# Redesigning an antibody against 4-hydroxybenzoyl-CoA thioesterase

The target was 4-hydroxybenzoyl-CoA thioesterase from Planctomycetales.

Target sequence: MPHFSTQRRVEFYETDMAGIVHFSNFFRYMEQAEHEFFRSLGLKISGKTAEGIEIGWPRVACQCDYRAPARYEEVITIDVTIIRQTTRSLTMSYVFSRDGKILASGEMTTVCCTMQEGALKAIEIPPSYLDRLPAVDFTGTSNNAP

Starting antibody Fv, numbered sequentially along each chain: VH: QVQLQQSDAELVKPGASVKISCKASGYNFTVFAMHWVKQKPEQGLEWIGYIKPDFGNTKYNEKFKGKATLTADKSSSTAYMQLNSLTSEDSAVYFCKMHVIAYWGQGTTLTVSS VL: DIVMTQSQKFMSTSLGNRVSVTCKASQNVGEFVAWFQQKPGQSPKTLIYSASTRFSGVPDRFTGSGSGTDFTLTINNVQSEDLAEYFCQQDFLTPYTFGGGTKLEIK

In silico complex, binder last:
């Protein structure tokens, strides 16, 4: 089972002349789904360390494989699963489907960072996030390949 | 609708052990940590710990380490708390609680009486 | 451990009034504060989480505010069913800790 599932309707402005979602919009769908997932855990993409220092989750890698088009007015399901966790990063998979048929699958890796004096610095994921995140029993590889 | 149904009240003797259950329905049991909370009459609430049902990961308030043991059964969507070496100080109402976006169980009253 | 202090143990008000229940954390907890309502003989019910977000089904006359160390639960247009004890909780760092509670009496 995915860790989180959400739905969205394809809007006209997201499609090309043939009514097919422009491939780049899948990365925006992944970002939105990530925010919704964090909210379901009582978390935000922005937060603070125990010392009160601001943190964020910049994206460092992303990919998406496309199998079938998503079309204007279709309602797509986005299934989110944490597939890898290191001391400082999360990798999430995103499975896009309609009526049980897979349309696309993506991955996105984010790193927990502070921003101080104009510089990003990777840090260990704070306990305030770790205690809420679903458990992941491995690092660096996926056990949930379709 | 999310529901957390706890086992019935227990009356036990000092030195015994008890296992309180919390059956969950209406949400994805494996994703959300199940928390346990102690409430004594005229006293505050104390957080005992949590269990993440996916892989059985637990975290305990140091005050309850050795006293409480948290387990979960994913197939029945049921979390358990075992309390060991009971004393009168363990007499309380115990709640299970889903995560921070929380529904609370109805509570299980434990009375430890000699 | 982070101490959550509710300085008012008892508060009294009249129907229709506005009341504010306060909670102070011993250190910065960001927005990781929840508010609960407990009526006599009942389990607690979640009112607010993430400092200001109303839980599903909670009337909009309940509002939460604050961040860092100072938090407030405000009840507008107090109703007779609001007779209860109100607790704050920080869920920033384990062990999670609760305020001592504030009992609201309605005259």

All structures and binding outcomes here were computed, not measured.

## Heavy-chain tyrosine 50 to arginine

Following this replacement, predicted binding was far weaker than for the starting design, which remained the reference. Tyr50, in CDR-H2, had hydrogen-bonded to target Asp131 and packed against it. Arginine formed a salt bridge instead, and light-chain Tyr96 picked up contacts with Asp131. Charge pairing apparently could not substitute for the ring's fit.

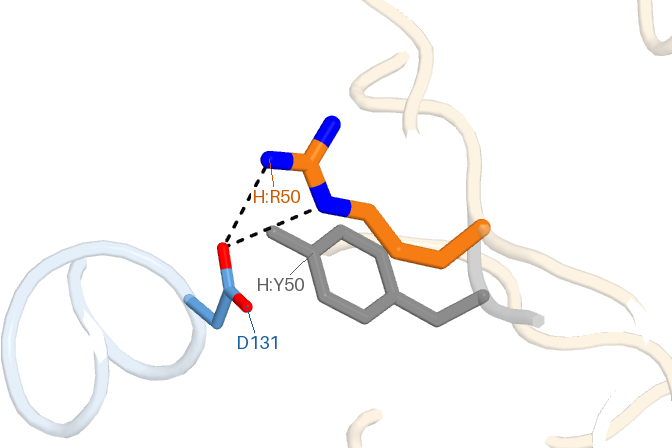
Heavy-chain tyrosine 50 to arginine, with the old side chain gray, the new one orange and target Asp131 blue. Dashes in these pictures mark polar contacts in a single prediction; a bond that most other predictions lack is treated as absent in the text.

## Heavy-chain phenylalanine 32 to valine

The valine variant was modelled to bind about as well as the reference and was not kept. Phe32, in CDR-H1, had rested against target Leu41. The smaller valine made no lasting contact, and heavy-chain His99 also lost Leu41, suggesting that this packing contributed little at this stage.

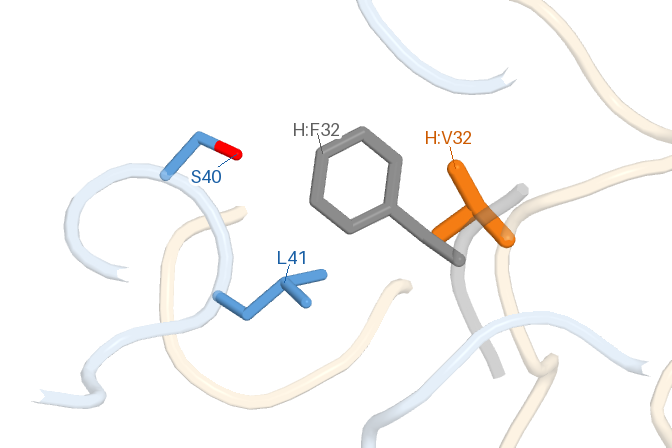
Heavy-chain phenylalanine 32 to valine, near target Ser40 and Leu41.

## Light-chain aspartate 91 to serine and phenylalanine 92 to leucine

Once both CDR-L3 replacements were made, the predicted grip was about the same, so the reference stood. Ser91 hydrogen-bonded to target Arg132, where aspartate had offered a salt bridge and a backbone hydrogen bond. Leu92 kept target Ala50 but lost Ser128. A new bond from heavy-chain Asn28 to the backbone of target Pro2 may have compensated.

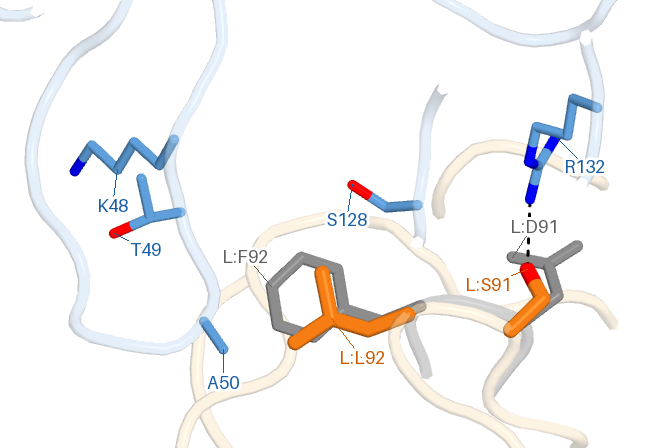
Light-chain aspartate 91 to serine and phenylalanine 92 to leucine, near target Ala50, Ser128 and Arg132.

## Light-chain phenylalanine 32 to methionine

In the methionine variant, the predicted interaction was strengthened, making it the new reference. This CDR-L1 phenylalanine had packed against target Leu43 and Arg132. Flexible methionine kept only Arg132, and heavy-chain Val100 lost its contact with that arginine. The contacts do not explain the gain.

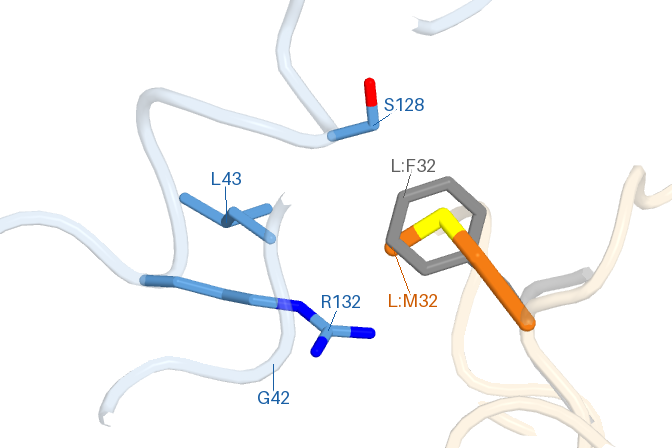
Light-chain phenylalanine 32 to methionine, near target Leu43 and Arg132.

## Heavy-chain tyrosine 50 to leucine

Following the leucine replacement, predicted binding was far weaker, and the candidate was dropped. No reliable bound arrangement emerged, so its contacts could not be read. Leucine cannot hydrogen-bond to target Asp131 through its side chain. Taken with the arginine result, this suggested that the site needed both tyrosine's ring and its hydroxyl.

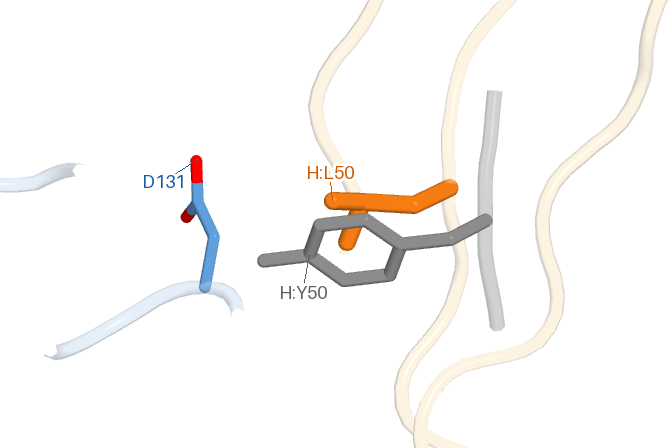
Heavy-chain tyrosine 50 to leucine, with target Asp131.

## Light-chain glycine 30 to threonine

Modelled with the target, the threonine variant seemed a stronger binder and became the reference. Gly30, in CDR-L1, had made no lasting contact, and threonine only grazed target Lys48 and Thr49. Such light contact explains little, though replacing glycine may have steadied the loop.

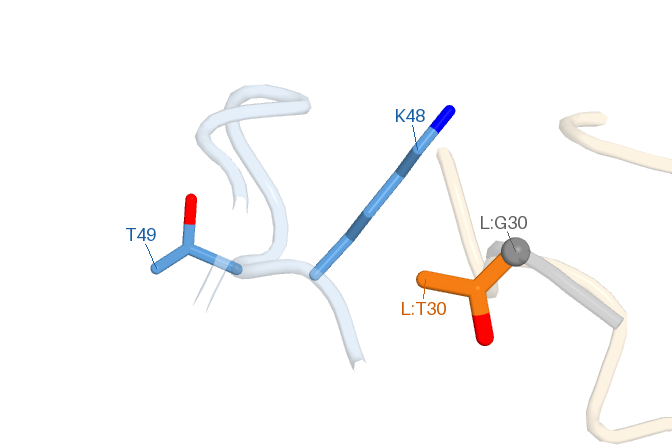
Light-chain glycine 30 to threonine, near target Lys48 and Thr49.

## Heavy-chain aspartate 54 to threonine

Once threonine was in place, the computed grip was about as tight as before, and the reference stayed. Asp54, in CDR-H2, had brushed target His3 and Ala135, while threonine brushed only Ala135. The negative charge seemed dispensable at this peripheral position.

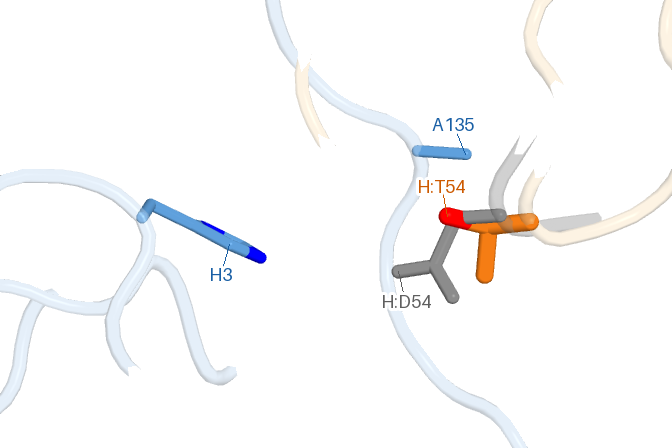
Heavy-chain aspartate 54 to threonine, near target His3 and Ala135.

## Heavy-chain asparagine 57 to isoleucine and alanine 102 to glycine

In this double variant, the predicted interaction was strengthened, and both replacements were carried forward. In CDR-H2, hydrophobic Ile57 packed against target Ala135, which asparagine had only skimmed. Position 102, in CDR-H3, made no lasting contact either way.

Heavy-chain Val31 also gained a backbone-to-backbone hydrogen bond with target Ala135, and heavy-chain Phe32 reached target His3 and Pro134. Neither replacement was tested alone, so the credit cannot be divided.

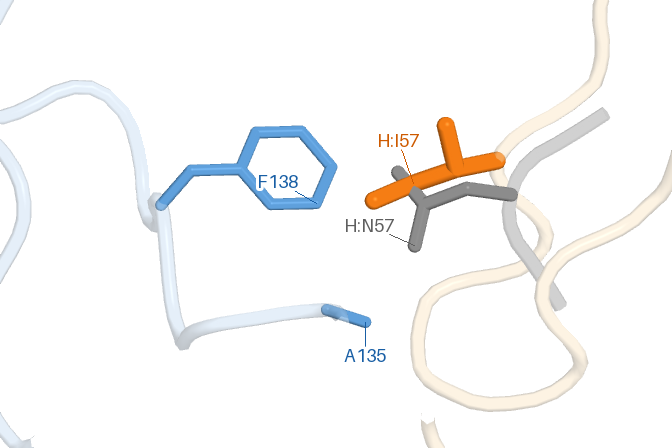
Heavy-chain asparagine 57 to isoleucine, near target Ala135 and Phe138.

## Heavy-chain asparagine 28 to aspartate and light-chain methionine 32 to phenylalanine

Following these replacements, predicted binding was weaker, and neither was kept. Asn28, in CDR-H1, had packed against target Met1 and hydrogen-bonded to the Pro2 backbone. Aspartate, lacking the amide's hydrogen-bond donor, merely grazed Pro2. Light-chain Phe32 added target Leu43 and Ser128 to its Arg132 contact, while heavy-chain Val31 lost target Pro134 and Ala135.

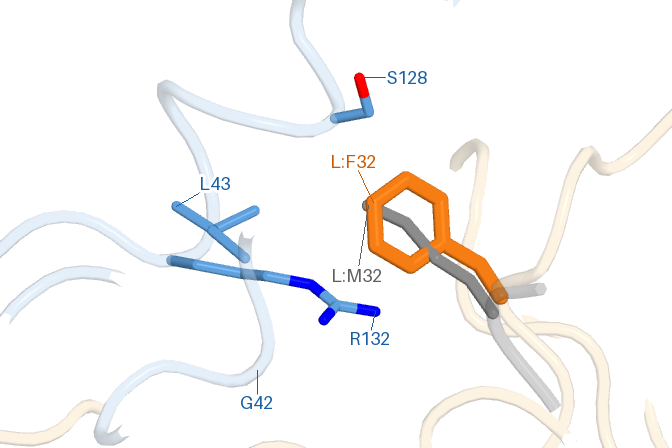
Light-chain methionine 32 to phenylalanine, near target Leu43, Ser128 and Arg132.

## Heavy-chain isoleucine 57 to arginine

The arginine variant seemed a weaker binder in the model and was set aside. It still packed against target Ala135 and added a hydrogen bond to the Val136 backbone. However, heavy-chain Val31 lost its backbone bond, and heavy-chain Phe32 lost target His3 and Leu41. A long, charged side chain may have suited this nonpolar patch poorly.

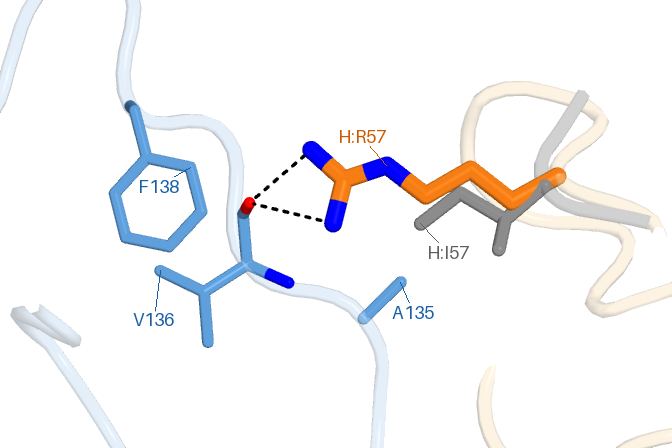
Heavy-chain isoleucine 57 to arginine, near target Ala135, Val136 and Phe138.

## Heavy-chain phenylalanine 32 to proline

Once proline was introduced, the predicted grip loosened, so the reference stood. Phe32 had by now spanned target His3, Leu41 and Pro134, and proline held none of them. Heavy-chain Val31, His99 and Ile101 lost contacts too. Since valine had been tolerated earlier, either the ring had become more important or proline distorted the loop.

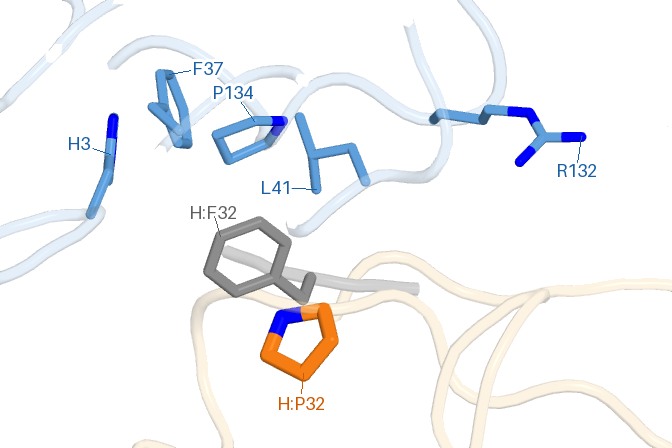
Heavy-chain phenylalanine 32 to proline, near target His3, Leu41 and Pro134.

## Heavy-chain valine 31 to isoleucine and phenylalanine 55 to tyrosine

In this candidate, the predicted interaction was weakened, and the pair was dropped. The bulkier Ile31 kept target His3 and Pro134 but lost the backbone bond to Ala135. Phe55, in CDR-H2, had lain along target Ala135 through Phe138, whereas the more polar tyrosine covered only Ala135 and Val136. Either replacement could have been responsible.

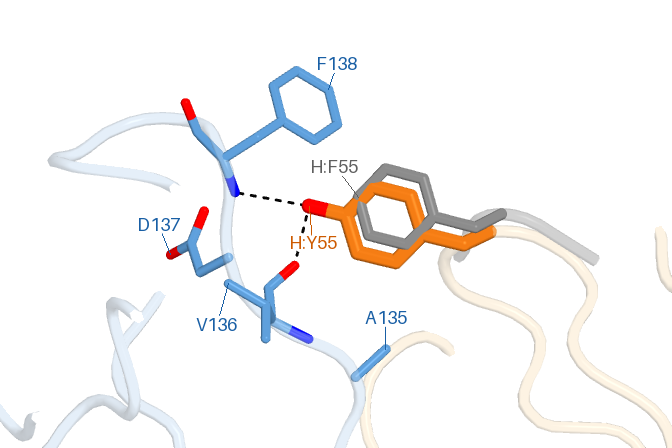
Heavy-chain phenylalanine 55 to tyrosine, beside target Ala135, Val136, Asp137 and Phe138.

## Light-chain methionine 32 to phenylalanine

Following this replacement alone, predicted binding was about as strong as before, and methionine stayed. The ring again added target Leu43 and Ser128, while heavy-chain Val31 and Phe32 lost contacts. Methionine's earlier advantage thus seemed to depend on context. The result also pointed to heavy-chain Asp28 as the likelier liability in the earlier pairing.

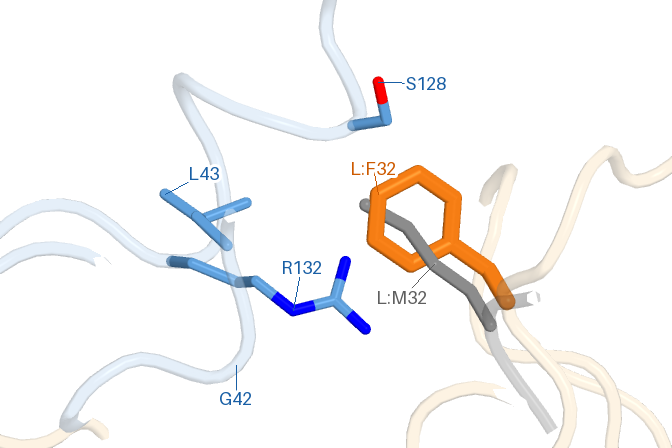
Light-chain methionine 32 to phenylalanine, near target Leu43, Ser128 and Arg132.

## Heavy-chain valine 31 to isoleucine and light-chain phenylalanine 92 to leucine

Modelled in the complex, this variant seemed a weaker binder and was not kept. Ile31 held only target His3, and neighbouring Phe32 lost His3, Leu41 and Pro134. Leu92 just skimmed target Ala50 and Ser128, where phenylalanine had packed. Both candidates carrying Ile31 fared worse, casting suspicion on its extra bulk, though it was never tested alone.

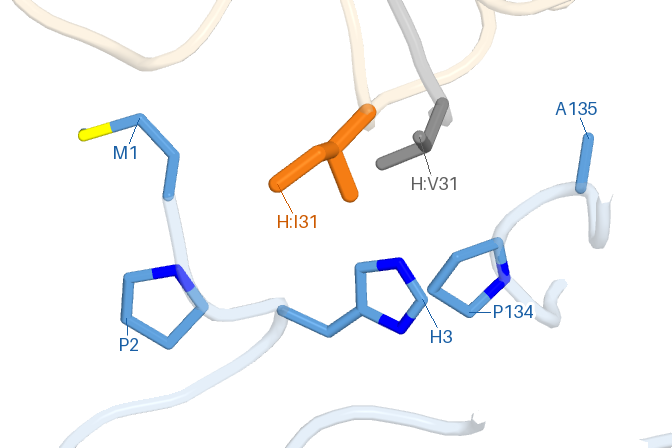
Heavy-chain valine 31 to isoleucine, near target His3, Pro134 and Ala135.

## Heavy-chain isoleucine 101 to leucine

Once leucine was in place, the expected grip was about the same, and the reference stayed. This similarly hydrophobic CDR-H3 residue kept target Leu41 and added Gly42. Heavy-chain Val31 lost its backbone bond with no clear penalty, so that bond alone probably did not decide outcomes.

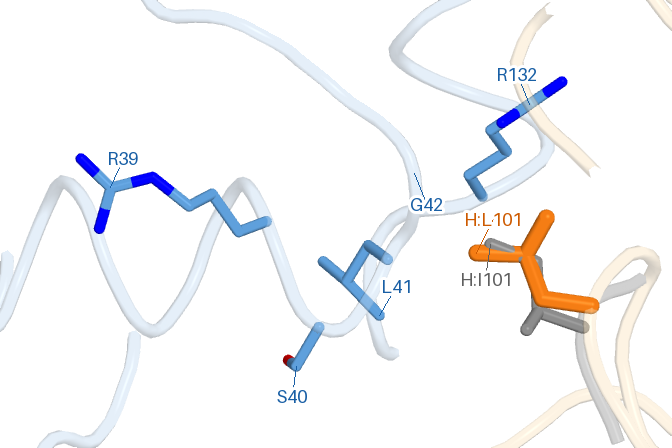
Heavy-chain isoleucine 101 to leucine, near target Leu41 and Gly42.

## Light-chain phenylalanine 92 to tyrosine

In the tyrosine variant, the predicted interaction was preserved, and the reference was retained. The ring still packed against target Ala50 and Ser128 and added a hydrogen bond to the Ala50 backbone. That bond may only have repaid the cost of drawing a hydroxyl out of water.

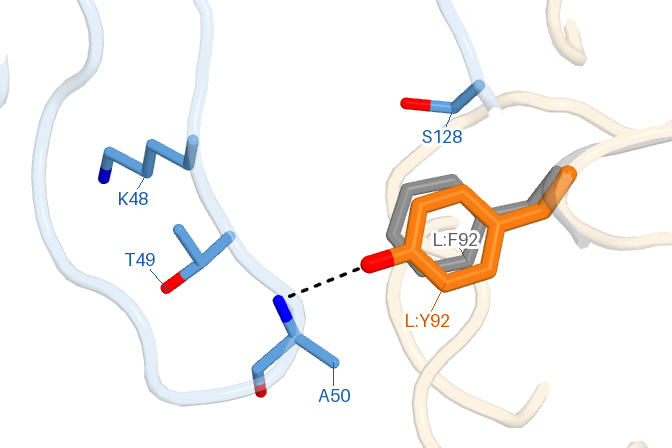
Light-chain phenylalanine 92 to tyrosine, near target Ala50 and Ser128.

## The best design and what the target wants

The best design carried light-chain Thr30 and Met32 with heavy-chain Ile57 and Gly102. It was predicted to bind far more strongly than the starting antibody, with a confidently modelled interface.

Its sequence: VH: QVQLQQSDAELVKPGASVKISCKASGYNFTVFAMHWVKQKPEQGLEWIGYIKPDFGITKYNEKFKGKATLTADKSSSTAYMQLNSLTSEDSAVYFCKMHVIGYWGQGTTLTVSS VL: DIVMTQSQKFMSTSLGNRVSVTCKASQNVTEMVAWFQQKPGQSPKTLIYSASTRFSGVPDRFTGSGSGTDFTLTINNVQSEDLAEYFCQQDFLTPYTFGGGTKLEIK

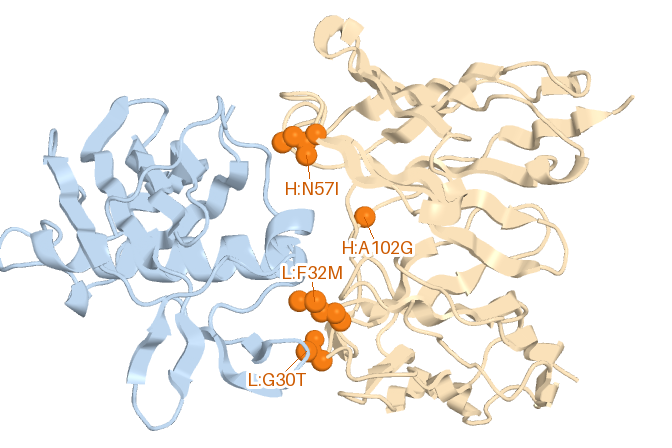
The whole final complex, with the target pale blue, the binder pale orange and side chains that differ from the start as orange spheres.

The predictions most clearly favored heavy-chain Tyr50 against target Asp131, which also formed a salt bridge with heavy-chain Lys59. Along target Ala135 to Phe138, they favored nonpolar packing from heavy-chain Phe55 and Ile57. Around target Met1 to His3 and Pro134, they favored an amide at heavy-chain 28, a compact valine at 31 and a ring at 32. Target Leu41 accepted isoleucine or leucine at heavy-chain 101.

On the light chain, the predictions favored threonine over glycine at 30. Met32 and Asp91 met target Arg132, although the salt bridge seemed replaceable, and either phenylalanine or tyrosine served at 92.

On the heavy chain, they argued against arginine or leucine at 50, arginine at 57, proline at 32 and, less certainly, aspartate at 28 and isoleucine at 31. An added salt bridge or hydrogen bond was no guarantee of stronger predicted binding, especially when existing packing was lost.